The target is a DUF3850 domain-containing protein from Providencia.

Target sequence: MAKHLLKIKPEYFEKILRKEKRAEFRHNDRNFLCTDILILQEIKLTCGSRQGGEYTGREITCVITDVTKVNDVYAELAHLPEFVMLSFLVVERRL

Starting binder sequence: MNSNYSEDDVGMMILRIVKRTVRAVLRNGSISKKERRRLRDGVKFLESQFLTKEKKYVEELLAKF

Backbone model:
Amino acid sequence: MAKHLLKIKPEYFEKILRKEKRAEFRHNDRNFLCTDILILQEIKLTCGSRQGGEYTGREITCVITDVTKVNDVYAELAHLPEFVMLSFLVVERRL
Amino acid sequence: MNSNYSEDDVGMMILRIVKRTVRAVLRNGSISKKERRRLRDGVKFLESQFLTKEKKYVEELLAKF
């Protein structure tokens, strides 16, 4: 069971809080597994900064419930780096 | 390092495949096993992209067939 820190924009953070968004689409640049923990850190883009945003201090902790490898589903993508859809449940909020 | 296909690029490819699959199902009036799997995983993708209207449409299509 691993913990993954992911940055997320405020509008998507809010949709996850409202239970309107329950999946994330990411490059599988690490080994995401079911039961792993996602820590979604809200960041706000700052004017004039292209290297990142400012951490707002809000976080959502999720558990991964399913990992769908899109390259396996869609053979047309077999030549690309691996991308995944992460299905998750919110287990904690730090607002 | 960064793999360097943008998530937007890959997402558009998936969206195109999902749209193509929907058109084939509507044209044929039936859904194959492969098409059903593509649309089920398409629903997960549409949810991940917050394409709520498109997601609902595909869910309704899956329920019809």
């Amino acid at each position: 069971m691993a913990k993954h820190l992911l940055k997320i924009k405020p509008e998507y953070f809010e949709k996850i809080l409202r239970k309107e968004k329950r999946a994330e689409f990411r490059h599988n640049d690490r080994n995401f597994l079911c039961t792993d923990i996602l820590i979604l850190q809200e960041i706000k883009l700052t004017c004039g900064s292209r290297q990142g945003g400012e951490y707002t201090g809000r976080e959502i902790t999720c558990v991964i419930t399913d990992v769908t490898k899109v390259n396996d589903v869609y053979a047309e993508l077999a030549h690309l780096p691996e991308f995944v859809m992460l299905s998750f449940l919110v287990v904690e909020r730090r607002l | 390092m960064n793999s360097n296909y943008s998530e937007d690029d890959v997402g558009m490819m998936i969206l195109r495949i999902v749209k193509r699959t929907v058109r084939a199902v509507l044209r044929n009036g039936s859904i194959s096993k492969k098409e059903r799997r593509r649309l089920r995983d398409g629903v997960k993708f549409l949810e991940s992209q917050f394409l709520t209207k498109e997601k609902k449409y595909v869910e309704e299509l899956l329920a019809k067939f």

Every structure and binding outcome here is computed by a prediction model rather than measured.

## Step 1: S3Q+S48A

Q: Binder S3 makes no stable contact, while S48 lies against target A23, E24 and F25 and has a backbone hydrogen bond to K21. After S3Q+S48A, how does predicted binding compare with the parent sequence, the best design so far?

A: It is better, and this variant becomes the parent. Binder Q3 still has no stable partner, and A48 keeps serine's contacts. Alanine may suit this snug helical site, but neither swap is tested alone.

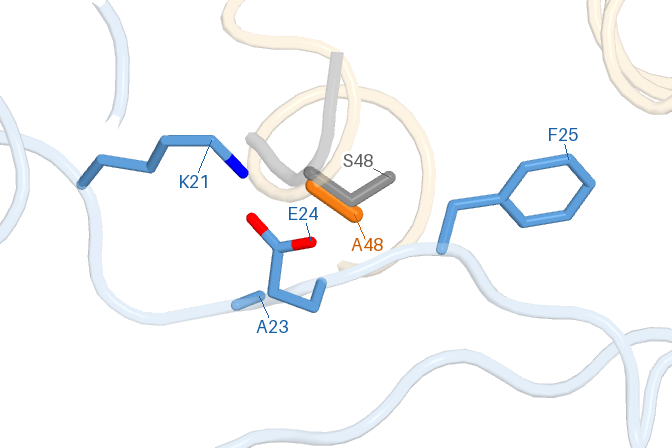
S48A beside target K21, A23, E24 and F25, with the old side chain gray, the new one orange and target residues blue. Throughout, dashed lines are the polar contacts of just the one model drawn; the text counts only contacts that most of the models share.

## Step 2: I17V

Q: Binder I17 rests against target Y74, E76 and L77. Which is predicted to bind more tightly, I17V or the parent sequence?

A: The parent, by far. The model cannot place the variant reliably. Valine is only one carbon shorter, which suggests that isoleucine's full reach matters here.

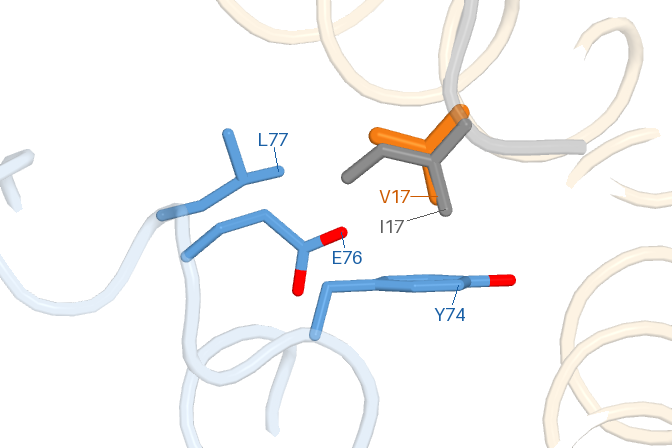
I17V with target Y74, E76 and L77.

## Step 3: I17T

Q: Is predicted binding enhanced by I17T, which puts threonine in place of the isoleucine touching target Y74, E76 and L77?

A: No, it is diminished. Threonine retains only target Y74. Both shorter replacements lose ground, again pointing to reach, though the contacts do not explain why polar threonine suffers less than valine.

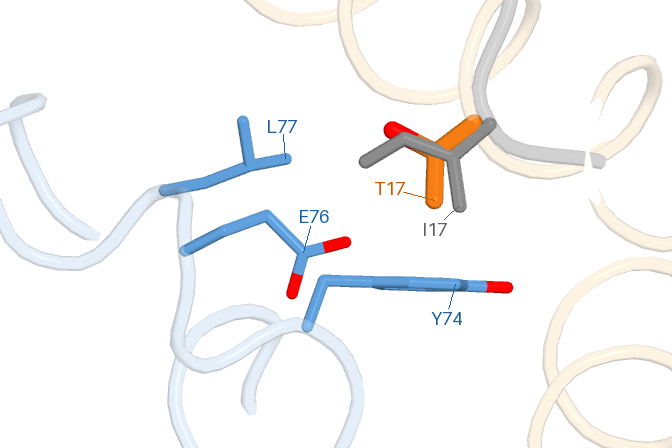
I17T with target Y74, E76 and L77.

## Step 4: Y5F+I14A

Q: Binder Y5 touches target L80, and I14 sits among target F25, V70 and Y74. Does Y5F+I14A leave predicted binding better or worse than the parent's?

A: Much worse, with no dependable pose. Y5F removes just a hydroxyl, whereas I14A strips most of a side chain from a hydrophobic patch. I14A is the likelier cause, though it is not isolated.

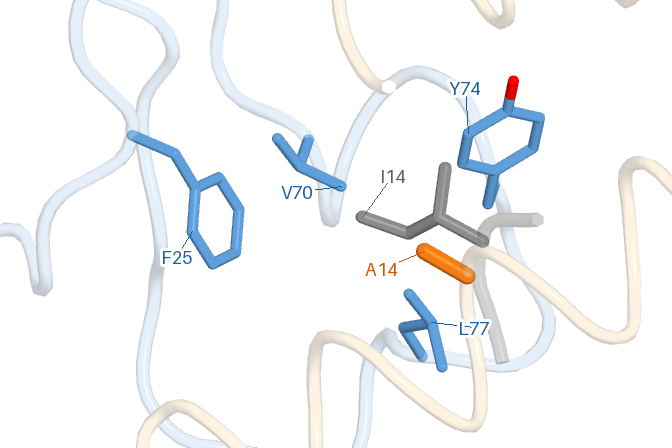
I14A with target F25, V70, Y74 and L77.

## Step 5: D41H+K44M

Q: Binder D41 touches target T68 and V73. Binder K44 forms a salt bridge with target D66, hydrogen-bonds to T68 and leans on T68 and M85. Might D41H+K44M be expected to bind more poorly?

A: No, binding should be similar, and the parent stays. Histidine keeps aspartate's partners, while methionine keeps only target M85. Lysine's polar contacts may be dispensable, or the swaps may offset each other.

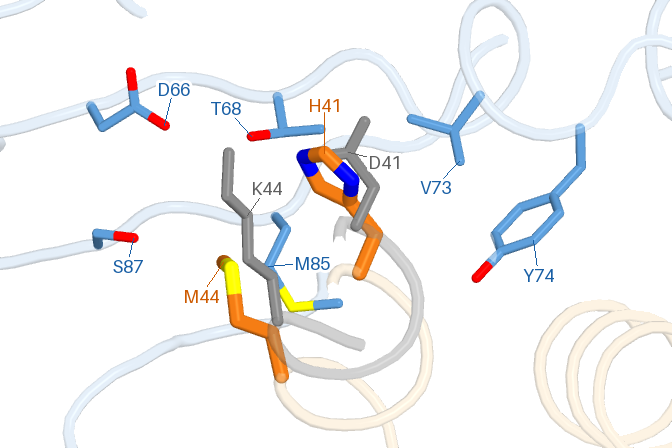
K44M and D41H with target D66, T68, V73, Y74, M85 and S87.

## Step 6: D41L

Q: Binder D41 holds a negative charge against target T68 and V73. Does the D41L version improve on the parent's predicted binding?

A: Yes, it improves, and D41L is carried forward. Leucine touches target V70 and Y74 as well as T68 and V73. This surface is largely nonpolar, so an uncharged side chain probably avoids the cost of pulling water off a carboxylate.

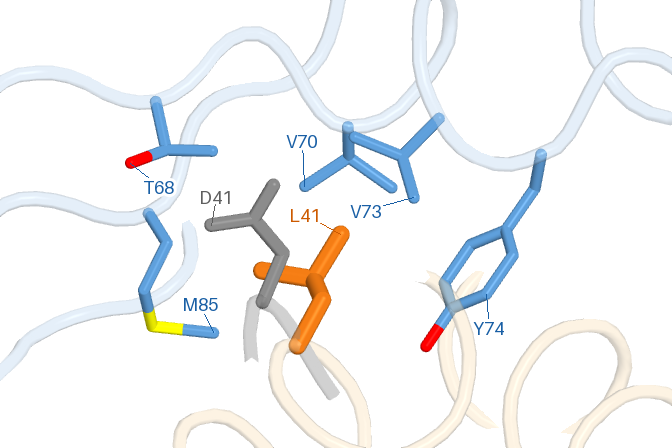
D41L with target T68, V70, V73, Y74 and M85.

## Step 7: S6A+K44A

Q: Binder S6 grazes target F83. Binder K44 now pairs with target D66, rests on M85 and hydrogen-bonds to S87. Following S6A+K44A, how does predicted binding compare with the parent's?

A: It is far worse, and no reliable complex emerges. Since methionine was tolerated at binder position 44 in step 5, length may matter more than charge there. S6A could also contribute, as serine often stabilizes the start of a helix.

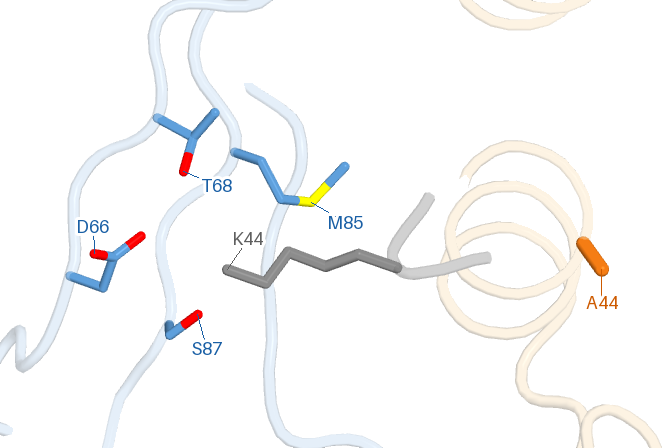
K44A laid onto the parent's pose, with target D66, T68, M85 and S87.

## Step 8: R37M+A48I

Q: Binder R37 touches target V73, while A48 fits against target A23 and M85, its backbone bonded to K21. Which should bind more tightly, R37M+A48I or the parent?

A: The parent should, by a wide margin, and the variant's placement is uncertain. Branched isoleucine plausibly crowds a spot where the helix runs close to the target, though R37M may share the blame.

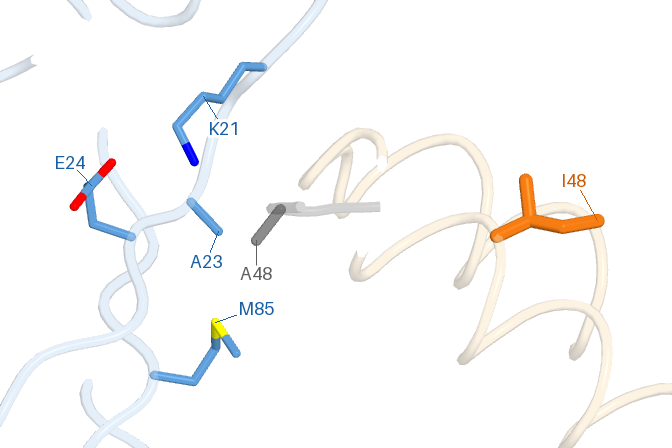
A48I laid onto the parent's pose, with target K21, A23, E24 and M85.

## Step 9: L41F

Q: Binder L41 covers target T68, V70, V73 and Y74. Is modelled binding enhanced by L41F?

A: No, it is reduced. Phenylalanine keeps those partners and adds target M85, but binder E7 loses its hydrogen bond to the backbone of target H27. The bulky ring may shift the binder, so extra contact need not mean a better fit.

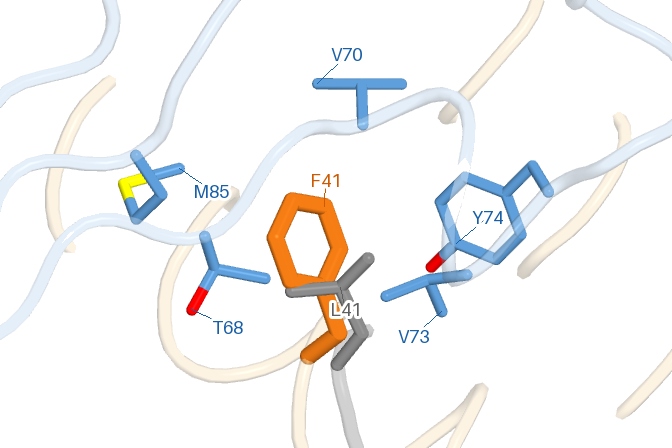
L41F with target T68, V70, V73, Y74 and M85.

## Step 10: L41A

Q: L41A shortens the same leucine on target T68, V70, V73 and Y74. Is predicted binding better or worse than the parent's?

A: Neither; it looks about equal, and leucine stays. Alanine reaches only target V73 and Y74. The gain in step 6 therefore probably owes more to removing aspartate than to leucine's wider coverage.

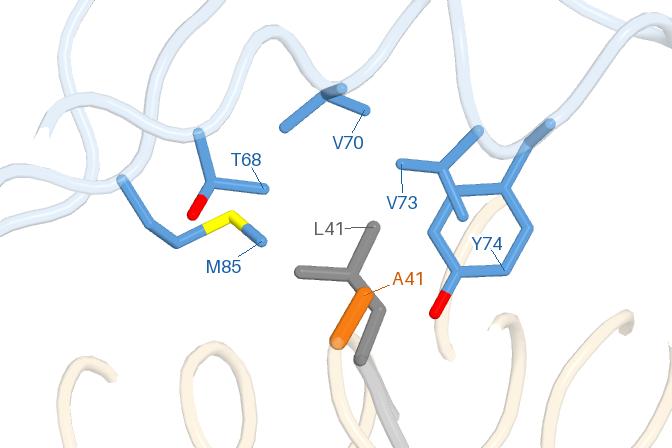
L41A with target T68, V70, V73, Y74 and M85.

## Step 11: F45L

Q: Binder F45 presses against target F25 and M85. Would F45L be expected to bind more poorly?

A: Yes, much poorer binding is expected, with no trustworthy pose. Leucine is hydrophobic too, but it probably cannot replace a broad, flat ring against the target's aromatic and sulfur-bearing side chains.

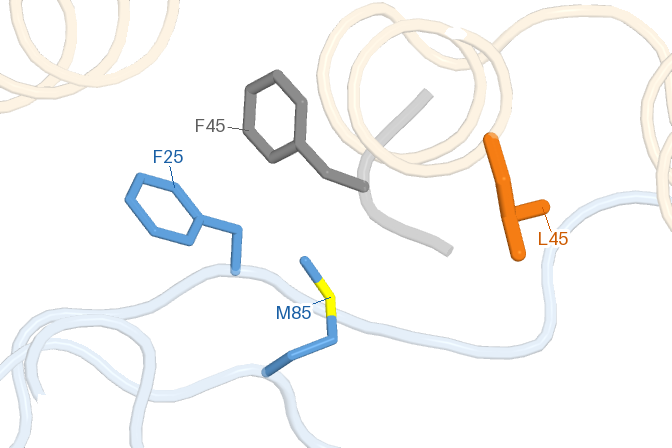
F45L laid onto the parent's pose, with target F25 and M85.

## Step 12: M13V+R38L

Q: Binder M13 touches target L77. Binder R38 lies along target Y74, with a backbone hydrogen bond to it and a salt bridge to E76. Does M13V+R38L improve on the parent's predicted binding?

A: No, it is on a par, and neither swap is kept. Valine still meets target L77. Leucine loses the salt bridge but keeps both interactions with target Y74 and adds V73, so the charge pair seems replaceable.

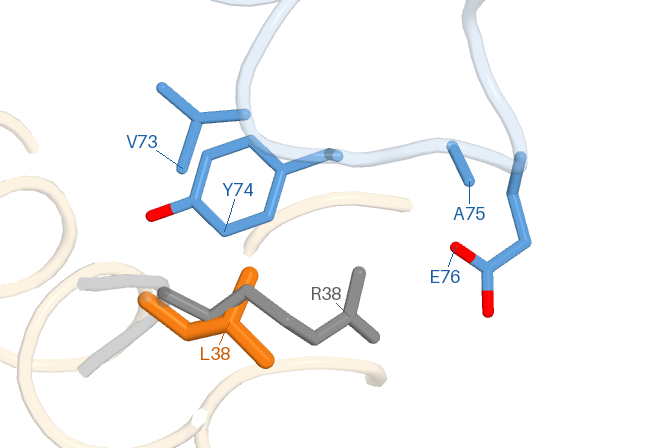
R38L with target V73, Y74, A75 and E76.

## Step 13: R38K

Q: R38K changes only the arginine that engages target Y74 and E76. How does its predicted binding compare with the parent's?

A: It is comparable, and arginine stays. Lysine reproduces the packing, backbone bond and salt bridge. Arginine, lysine and leucine all offer carbon atoms to the ring of target Y74, which may be enough.

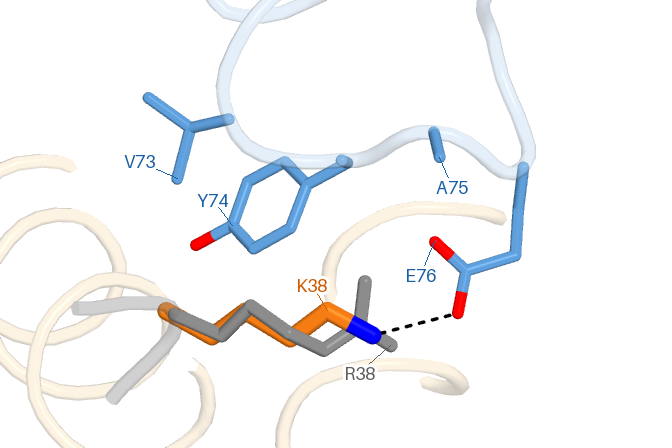
R38K with target V73, Y74, A75 and E76.

## Step 14: Q3H

Q: Binder Q3, in the opening loop, only brushes target P81. Which is predicted to bind more tightly, Q3H or the parent?

A: Neither; they look equivalent, so glutamine remains. Histidine finds no lasting contact. This position seems peripheral, which hints that S48A was the useful swap in step 1.

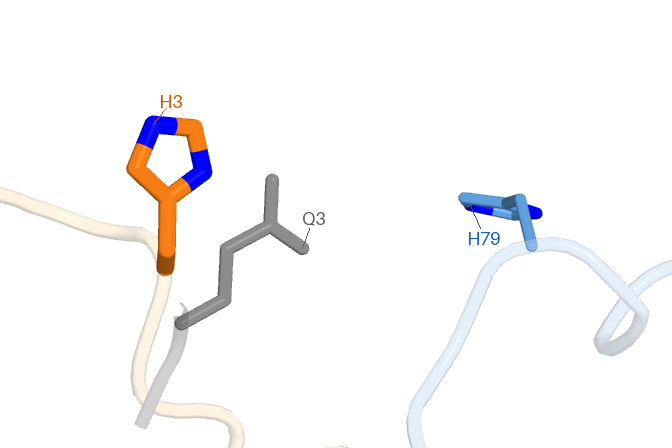
Q3H with target H79.

## Step 15: I14M

Q: Binder I14 nestles among target F25, V70 and Y74. Is predicted binding enhanced by I14M?

A: No, it falls sharply, and the model settles on no convincing pose. Methionine is similar in volume but longer and more flexible. Together with step 4, this suggests that the patch needs isoleucine's compact, branched shape.

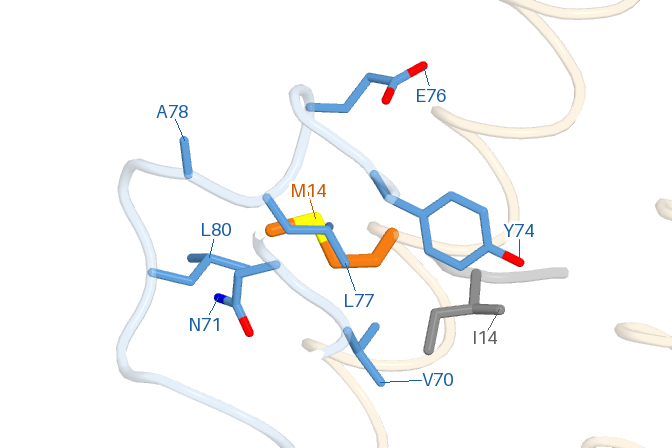
I14M laid onto the parent's pose, with target V70, N71, Y74, E76, L77, A78 and L80.

## Step 16: F50G

Q: Binder F50, in the loop after the second helix, leans on target K15. Does F50G leave predicted binding better or worse than the parent's?

A: Much better, and this becomes the parent. Glycine only skims target Y12 and K15, while binder E7, I14 and K44 pick up target H27, L77 and A23, respectively. Removing the ring, or freeing the loop's backbone, may let the helices seat better.

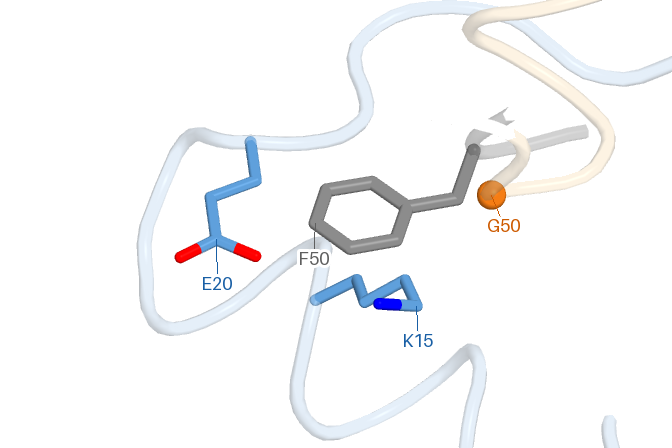
F50G with target K15 and E20.

## Step 17: E47P

Q: Binder E47 touches target E20 and K21, and holds R22 through a salt bridge and a hydrogen bond to its backbone. Might E47P be expected to bind more poorly?

A: Yes, poorer binding is expected. Proline makes only glancing contact with target E20 and K21 and loses both links to R22. It may also distort the end of the helix.

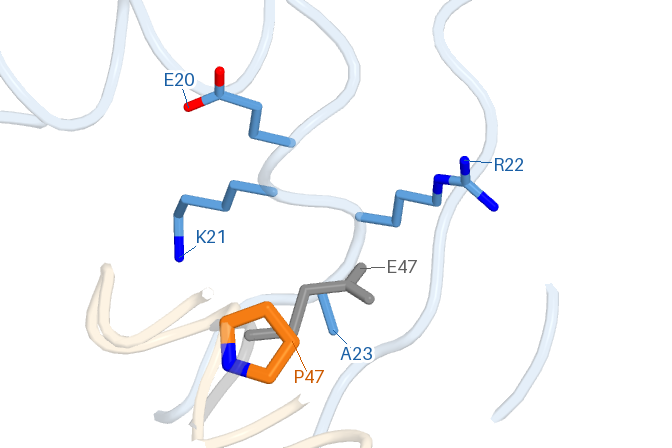
E47P with target E20, K21, R22 and A23.

## Step 18: Y5F+R37V

Q: Binder Y5 rests on target L80, and R37 on target V73. Does Y5F+R37V improve on the parent's predicted binding?

A: No, it is about level, and the parent stands. Phenylalanine keeps target L80, while valine scarcely reaches V73. Tolerance at both positions strengthens the case against I14A in step 4 and A48I in step 8.

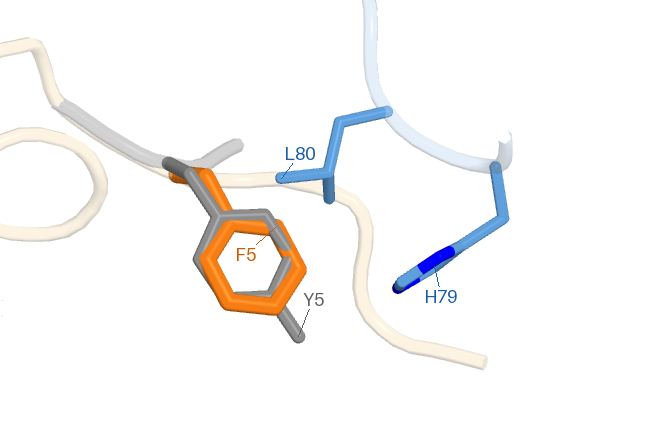
Y5F with target H79 and L80.

## The resulting design

The best design carries S3Q+D41L+S48A+F50G. It is predicted to bind far better than the starting binder, with a confidently modelled interface.

Final binder sequence: MNQNYSEDDVGMMILRIVKRTVRAVLRNGSISKKERRRLRLGVKFLEAQGLTKEKKYVEELLAKF

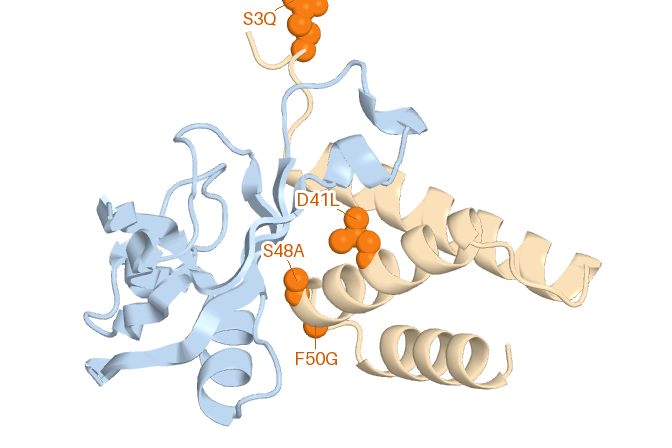
The whole final complex, with the target pale blue, the binder pale orange and side chains that differ from the start as orange spheres.

## What the target wants

The predictions favor a closely fitted hydrophobic center: binder I14 against target F25, Y74 and L77, binder I17 against target Y74, E76 and L77, and binder F45 against target F25 and M85. Even conservative swaps at these positions sharply weaken predicted binding.

Around that center, the predictions favor leucine or alanine at binder position 41, glycine at 50, and glutamate over proline at 47, facing target R22. Paired swaps suggest, less firmly, a small residue at binder position 48 and a long one at 44. Binder positions 3, 5, 13, 37 and 38 tolerate some change, while E7 and V10 contact the target but remain untested.

The choices to avoid in the binder, by these predictions, are shrinking or reshaping I14, I17 or F45, aspartate or phenylalanine at 41, phenylalanine at 50, proline at 47, and probably bulk at 48 or alanine at 44.